The binder covers a largely helical face of its target, a CheY-like response regulator receiver domain protein. Leucines, a proline and a phenylalanine give this surface a nonpolar patch, with threonines and charged residues alongside.

Target sequence: MLSGSCVLVVEDDPLIAMVICDNVESVGGTVAGPFSTVGEALTFLTQAKIDAAIVDANLRDRDVTPLALFLMETAIPFIVYSAAGLPPELHAQHPDLPLVMKPGKPLERLFALLRNGATDAL

Starting nanobody sequence: ELQLVESGGGLVQAGGSLTVSCAASGRPVSEFILGWSRQAPGKERELVAVIFKRGALYYADTVKGRFTISRDNAKNTLYLQMNSLKPEDTAMYYCAAVIRERELISYWGQGTQVTVSG

The predicted pose of the binder on its target:
Amino acid sequence: MLSGSCVLVVEDDPLIAMVICDNVESVGGTVAGPFSTVGEALTFLTQAKIDAAIVDANLRDRDVTPLALFLMETAIPFIVYSAAGLPPELHAQHPDLPLVMKPGKPLERLFALLRNGATDAL
Amino acid sequence: ELQLVESGGGLVQAGGSLTVSCAASGRPVSEFILGWSRQAPGKERELVAVIFKRGALYYADTVKGRFTISRDNAKNTLYLQMNSLKPEDTAMYYCAAVIRERELISYWGQGTQVTVSG
């Protein structure tokens, strides 16, 4: 259940971004973004709060690695939604990051992460 | 509480160099994700550079290769060394520190003006 949750969406394909945003809103969430670059997303994150994220592995300016590091260091649950898998450097250091291959369903995987995080919410 | 105070801004000619500093007090900078943002008049704020807790770096494409972010934990200070400056780099430069405790908390300085002429 995403009701009341703010979900960051970072995706450079505008049609895919629309689908993800619509899916988040259809289950009661709100969308931060969508953003098409790592730079835009990081700028937003320094000024605003989110509950979760769905992020593309490759974006208009670069691969997702710095954004993934930010989300990990701030303990924000996220899904990497990718056609090609994790970027090599990120995969080498963090092989267990939650990954959904396109055209999979990243929101279902995100639900699972949020449910597990909620049971450990202390 | 964390307080951030920028300094070192000023007027510099195109092609020149300038280093801005951000002195932190109240808590060690090593506890935070640290960064520099900038805002020119009439434009959106742009994240310029980030240094993560373990030392990984991020630079915006517009500054990559010209700017260097660093921190000195002993002096509790963040730096941005700016080389090969362009008129487009003219902006107010803000340092920021981000930490997650119960919630995500962002601290910002008041900014230092960098003006690149020519």

Residues are numbered sequentially along each chain, not by an antibody scheme. The nanobody's three binding loops, CDR1, CDR2 and CDR3, gather around the target's Phe70, while its framework rests on the target's Leu42, Thr43 and Thr46. All structures and binding outcomes here are computational estimates, and none has been measured. Each variant is ranked against the parent sequence, meaning the best design up to that point.

## Valine at 52

What happens with valine in place of Phe52 in CDR2?

Result: The variant performs about the same in silico, so the parent sequence stays. Phe52 lies against the target's Pro66, Leu69, Phe70 and Glu73, and the smaller valine reaches all but Pro66. Elsewhere, the backbones of the binder's Arg54 and Leu57 gain hydrogen bonds, its Tyr58 meets the target's Gly39, and its Leu47 loses a backbone hydrogen bond. These shifts may cancel out.

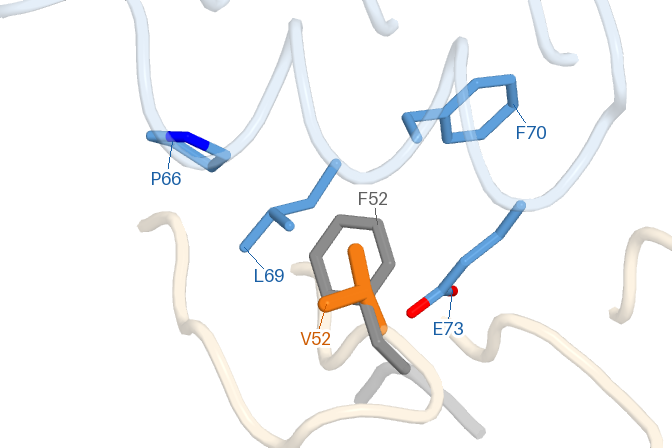
Valine (orange) in place of Phe52 (gray), with the target's Pro66, Leu69, Phe70 and Glu73 in blue. Here and below, any dashes link polar atoms that lie close in one sampled model; the text follows the consensus of the predictions, so the two can differ.

## Aspartate at 58

How does aspartate fare in place of Tyr58 in CDR2?

Result: It is predicted to bind more tightly, and this variant becomes the parent sequence. Tyrosine rests against the target's Leu42, Arg62 and Pro66. Aspartate gives up Leu42, keeps Pro66 and forms a salt bridge with Arg62. Pairing a negative charge with that arginine appears to be worth more than the ring's broader contact.

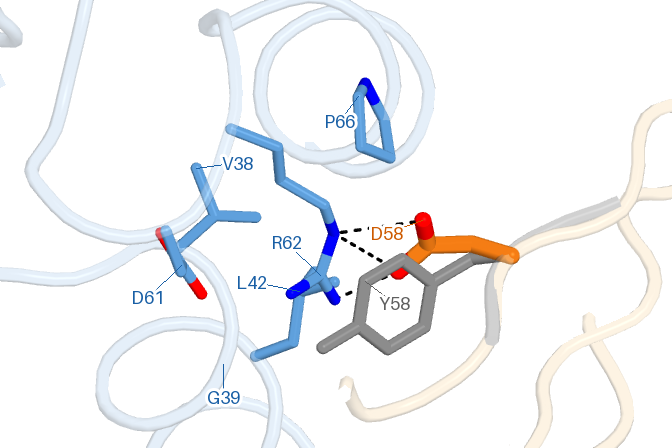
Aspartate in place of Tyr58, with the target's Leu42, Arg62 and Pro66.

## Methionine at 104

What does methionine do in place of Leu104 in CDR3?

Result: Predicted binding is essentially unchanged, and leucine stays. Both side chains touch the target's Thr74, and methionine also reaches Phe70. The binder's Tyr59 gains a backbone hydrogen bond to the target's Arg62, while the binder's Arg100 loses its bond to the backbone of the target's Ala75, which may make an even trade.

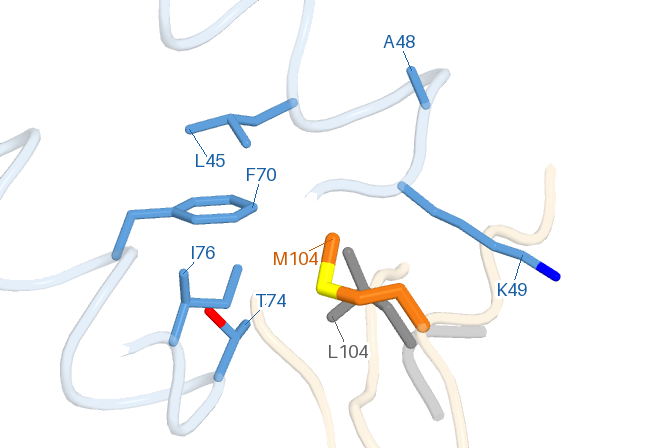
Methionine in place of Leu104, with the target's Leu45, Phe70 and Thr74.

## Methionine at 52

What about methionine in place of Phe52 in CDR2?

Result: This variant outperforms the parent sequence in silico and replaces it. Methionine meets the same target residues as phenylalanine, including the Pro66 that valine misses. A long, flexible nonpolar chain may fit this patch better than a rigid ring. The backbone bond from the binder's Tyr59 to the target's Arg62 also appears, although it accompanies no overall gain in the previous variant.

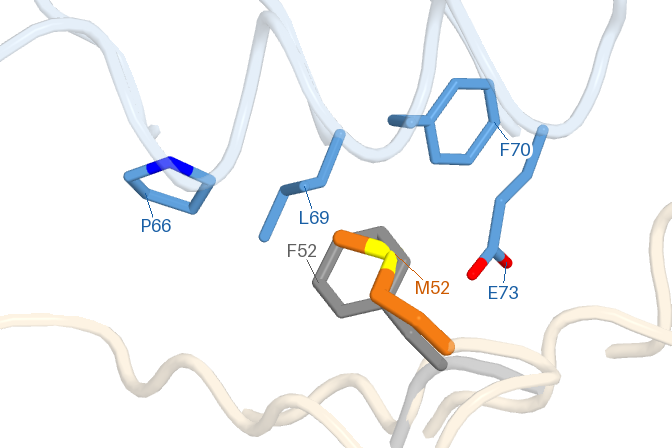
Methionine in place of Phe52, with the target's Pro66, Leu69, Phe70 and Glu73.

## Methionine at 104, with Met52

With Met52 now in the binder, how does methionine fare in place of Leu104?

Result: The variant is predicted to bind far more weakly and is set aside. Leucine touches the target's Thr74, whereas the variant cannot be placed reliably on the target. The contacts do not explain why a previously neutral change costs so much here.

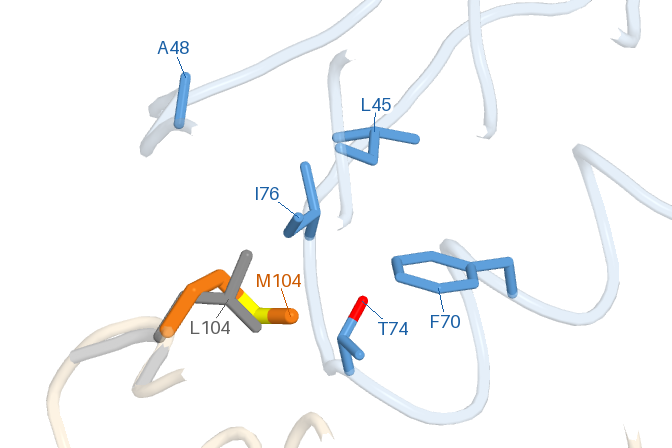
Methionine in place of Leu104, overlaid on the parent's pose, with the target's Leu45, Phe70 and Thr74.

## Threonine at 106

What comes of threonine in place of Ser106 in CDR3?

Result: Tighter binding is predicted, and the change joins Met52 and Asp58 in the parent sequence. Like serine, threonine hydrogen-bonds to the backbone of the target's Thr46, but it also nestles against that residue. Its extra methyl group probably improves the fit while the hydroxyl keeps its job. Meanwhile, the binder's Leu104 gains contact with the target's Leu45, and the binder's Val98 loses touch with that same Thr46.

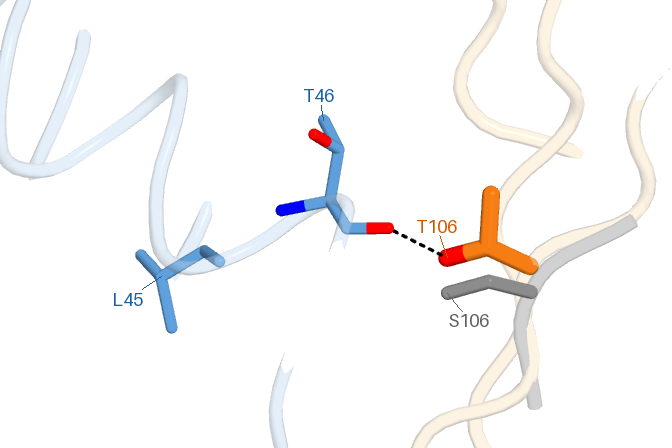
Threonine in place of Ser106, with the target's Leu45 and Thr46.

## Methionine at 104, with Thr106

With Thr106 also in the binder, what does methionine do in place of Leu104?

Result: It comes out about level in silico and is not carried forward. Methionine keeps the target's Thr74 and exchanges Leu45 for Phe70, while the binder's Glu103 stops leaning on the target's Lys49. Trading one nonpolar contact for another seems to bring no net benefit.

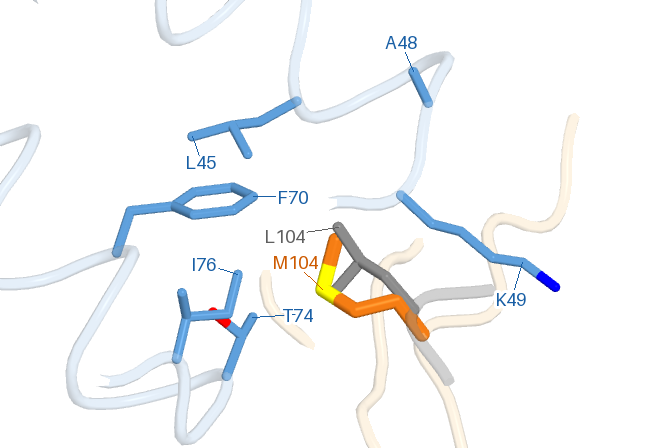
Methionine in place of Leu104, with the target's Leu45, Lys49, Phe70 and Thr74.

## Asparagine at 104

How does the binder respond to asparagine in place of Leu104?

Result: It underperforms by a wide margin in silico, so leucine remains. Leucine touches the target's Leu45 and Thr74, but the variant has no dependable modelled position. Asparagine is similar in size and much more polar, which suggests that this spot needs a nonpolar side chain.

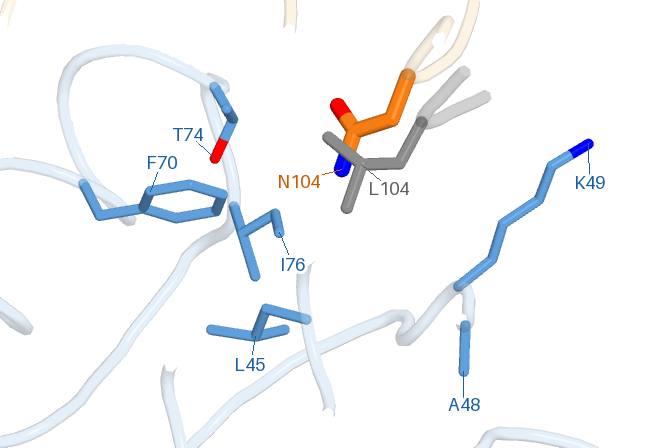
Asparagine in place of Leu104, with the target's Leu45, Phe70 and Thr74.

## Tyrosine at 104

And with tyrosine in place of Leu104?

Result: Predicted binding is much weaker, and the parent sequence stands. No trustworthy complex emerges to show what replaces leucine's contacts with the target's Leu45 and Thr74. The rigid ring, tipped with a hydroxyl, may be too bulky for the space.

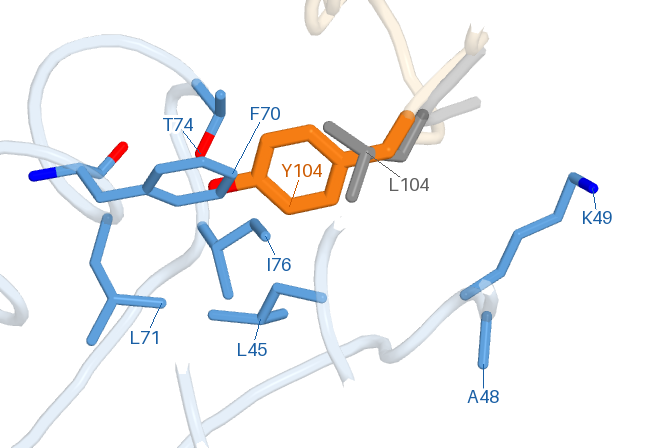
Tyrosine in place of Leu104, overlaid on the parent's pose, with the target's Leu45, Phe70, Leu71 and Thr74.

## Tyrosine at 58

What happens with the original tyrosine in place of Asp58 in CDR2?

Result: The variant greatly underperforms in silico, and aspartate is kept. Tyrosine lies against the target's Val38, Leu42 and Pro66 but forfeits the salt bridge with Arg62. The binder also loses Leu47's backbone bond to the target's Thr43 and Leu104's contact with the target's Leu45. Both directions of this swap point to the value of the charge pair.

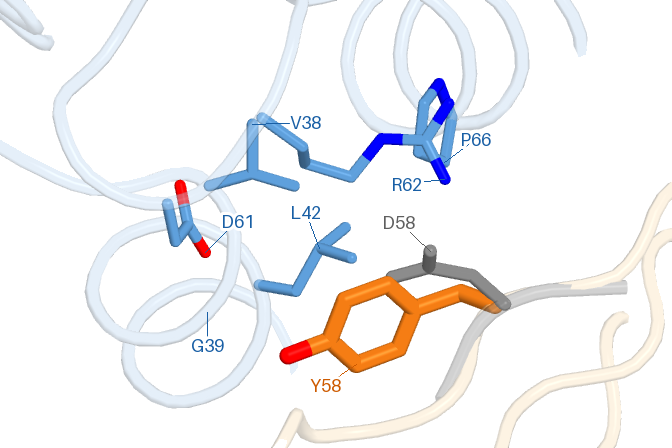
Tyrosine in place of Asp58, with the target's Val38, Leu42, Arg62 and Pro66.

## Proline at 33

What is the effect of proline in place of Ile33 in CDR1?

Result: Far weaker binding is predicted, and the change is dropped. Isoleucine sits against the target's Phe70 and Glu73, while the variant's placement is uncertain. Proline restricts the backbone and lacks an amide hydrogen, so it may distort the local structure as well as give up that packing.

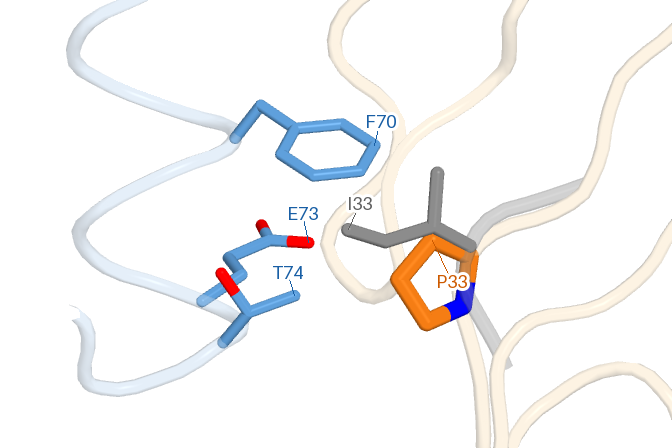
Proline in place of Ile33, overlaid on the parent's pose, with the target's Phe70, Glu73 and Thr74.

## Asparagine at 100

How does asparagine do in place of Arg100 in CDR3?

Result: It underperforms heavily in silico, leaving the parent sequence as it is. Arginine rests on the target's Thr74 and hydrogen-bonds to the backbone there and at Ala75. The variant yields no reliable complex, perhaps because asparagine is too short to reach those atoms.

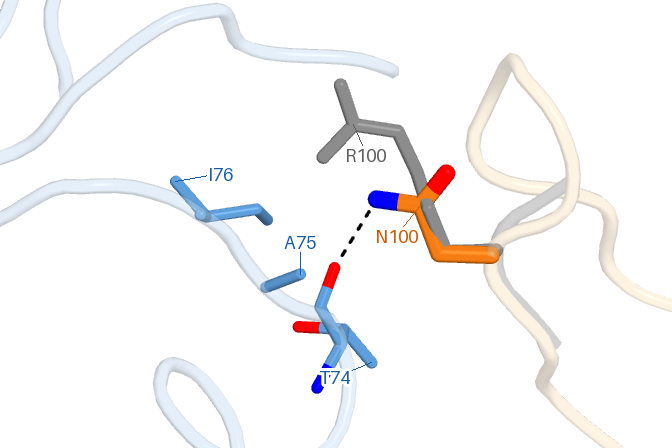
Asparagine in place of Arg100, with the target's Thr74, Ala75 and Ile76.

## Glutamine at 100

What about glutamine in place of Arg100?

Result: This variant is also predicted to bind much more weakly, so arginine stays. Glutamine is a carbon longer than asparagine, yet the binder again has no clear position. Bonding to the target's backbone at Thr74 and Ala75 may require arginine's reach, its positive charge or its several hydrogen-bond donors.

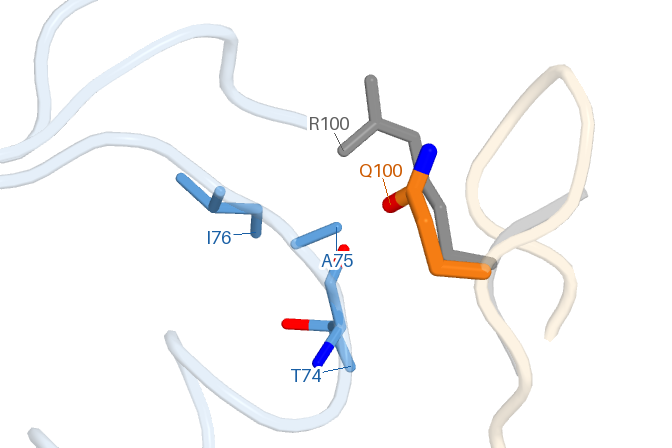
Glutamine in place of Arg100, overlaid on the parent's pose, with the target's Thr74, Ala75 and Ile76.

## Glutamate at 33

What follows from glutamate in place of Ile33 in CDR1?

Result: Computed binding weakens sharply, and isoleucine is retained. The variant cannot be positioned with confidence. In the parent's arrangement, glutamate would bring a negative charge up to the target's nonpolar Phe70 and negative Glu73, a likely mismatch with both.

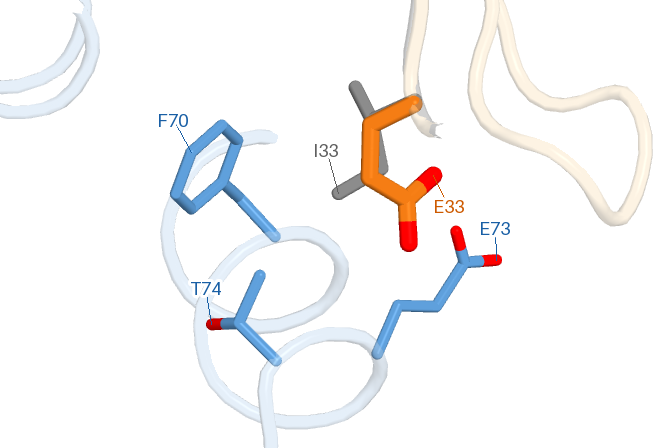
Glutamate in place of Ile33, overlaid on the parent's pose, with the target's Phe70, Glu73 and Thr74.

## Phenylalanine at 54

How does phenylalanine fare in place of Arg54 in CDR2?

Result: It falls far behind the parent sequence in silico and is not kept. Arginine holds the target's Glu73 through a salt bridge and a hydrogen bond from its own backbone. The variant gives no convincing complex, plausibly because an uncharged ring cannot replace the salt bridge.

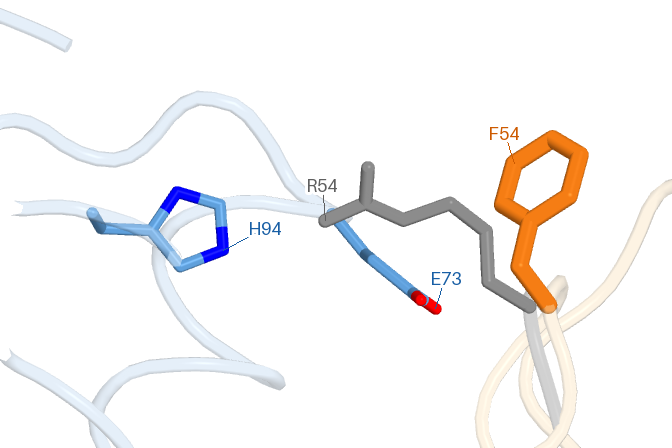
Phenylalanine in place of Arg54, overlaid on the parent's pose, with the target's Glu73 and His94.

## Arginine at 59

What does arginine do in place of Tyr59 in CDR2?

Result: The variant is predicted to bind more weakly, so tyrosine stays. The backbone of Tyr59 hydrogen-bonds to the target's Arg62, whereas the new arginine makes no lasting contact with the target. The binder's Leu104 also parts from the target's Leu45. Since the lost bond comes from the backbone, the tyrosine ring may help indirectly by holding this segment in position.

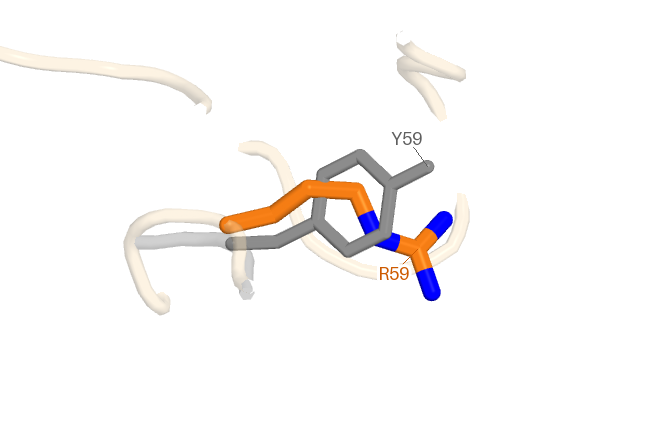
Arginine in place of Tyr59, with no target residue near enough to be drawn.

## Histidine at 53

What happens with histidine in place of Lys53 in CDR2?

Result: The variant strongly underperforms in silico, and lysine remains. Lysine lies against the target's Glu73, bonds to it through its own backbone, and reaches that glutamate's backbone with its side chain. With histidine, no dependable arrangement is found. The shorter, mostly neutral ring probably cannot stand in for lysine's flexible, charged arm.

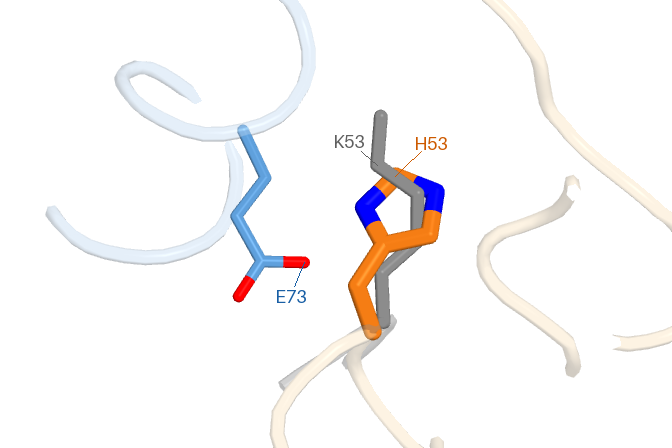
Histidine in place of Lys53, with the target's Glu73.

## Isoleucine at 54

What comes of isoleucine in place of Arg54 in CDR2?

Result: Much weaker binding is predicted, and the parent sequence is unchanged. Arginine pairs with the target's Glu73, while this variant has no reliable placement. A branched nonpolar side chain thus fares as poorly as an aromatic one, supporting the inference that the positive charge matters.

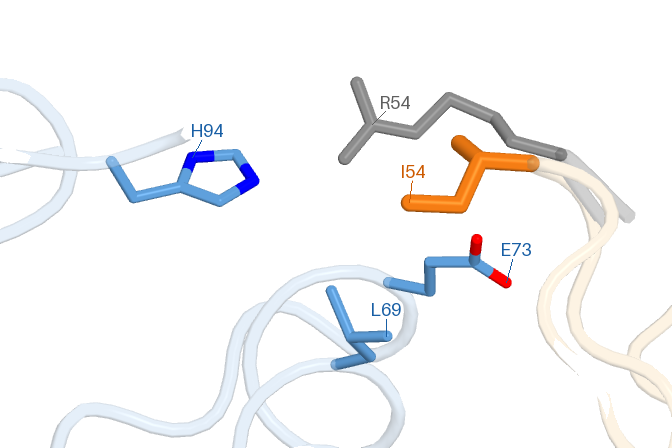
Isoleucine in place of Arg54, overlaid on the parent's pose, with the target's Leu69, Glu73 and His94.

## What the target wants

The best design overall has methionine in place of Phe52, aspartate in place of Tyr58 and threonine in place of Ser106. It far outperforms the starting nanobody in silico, and its interface is predicted with confidence.

Final sequence: ELQLVESGGGLVQAGGSLTVSCAASGRPVSEFILGWSRQAPGKERELVAVIMKRGALDYADTVKGRFTISRDNAKNTLYLQMNSLKPEDTAMYYCAAVIRERELITYWGQGTQVTVSG

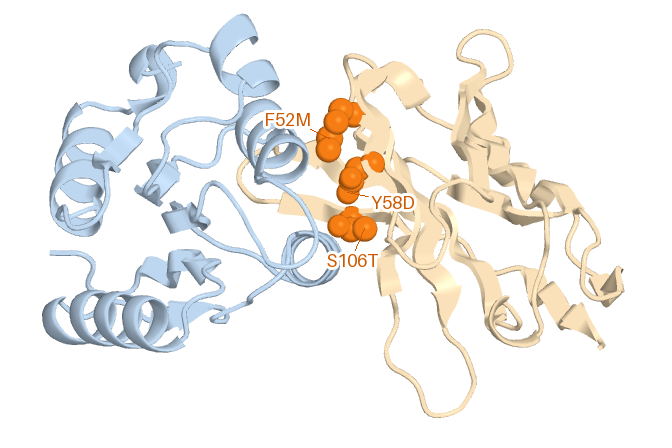
The whole final complex, with the target in pale blue, the binder in pale orange and the side chains that differ from the start as orange spheres.

The predictions favor well-fitted nonpolar side chains over the target's nonpolar patch. The binder's Ile33 and Val98 cover the target's Phe70, a flexible methionine at 52 spans the target's Pro66 to Glu73, and leucine at 104 meets the target's Leu45 and Thr74. Threonine at 106 offers the target's Thr46 both a hydrogen bond and packing. The framework's Leu47 and Trp108 touch that helix too, though neither they nor Val98 are varied.

Around this patch, the predictions favor complementary charges and hydrogen bonds: aspartate at 58 for the target's Arg62, supported by the binder's Tyr59; lysine at 53 and arginine at 54 for the target's Glu73; and arginine at 100 for the target's backbone at Thr74 and Ala75. In the binder, they disfavor shorter or uncharged replacements for those positive residues, proline or glutamate at 33, tyrosine at 58, arginine at 59, and asparagine or tyrosine at 104, where even methionine is at best neutral.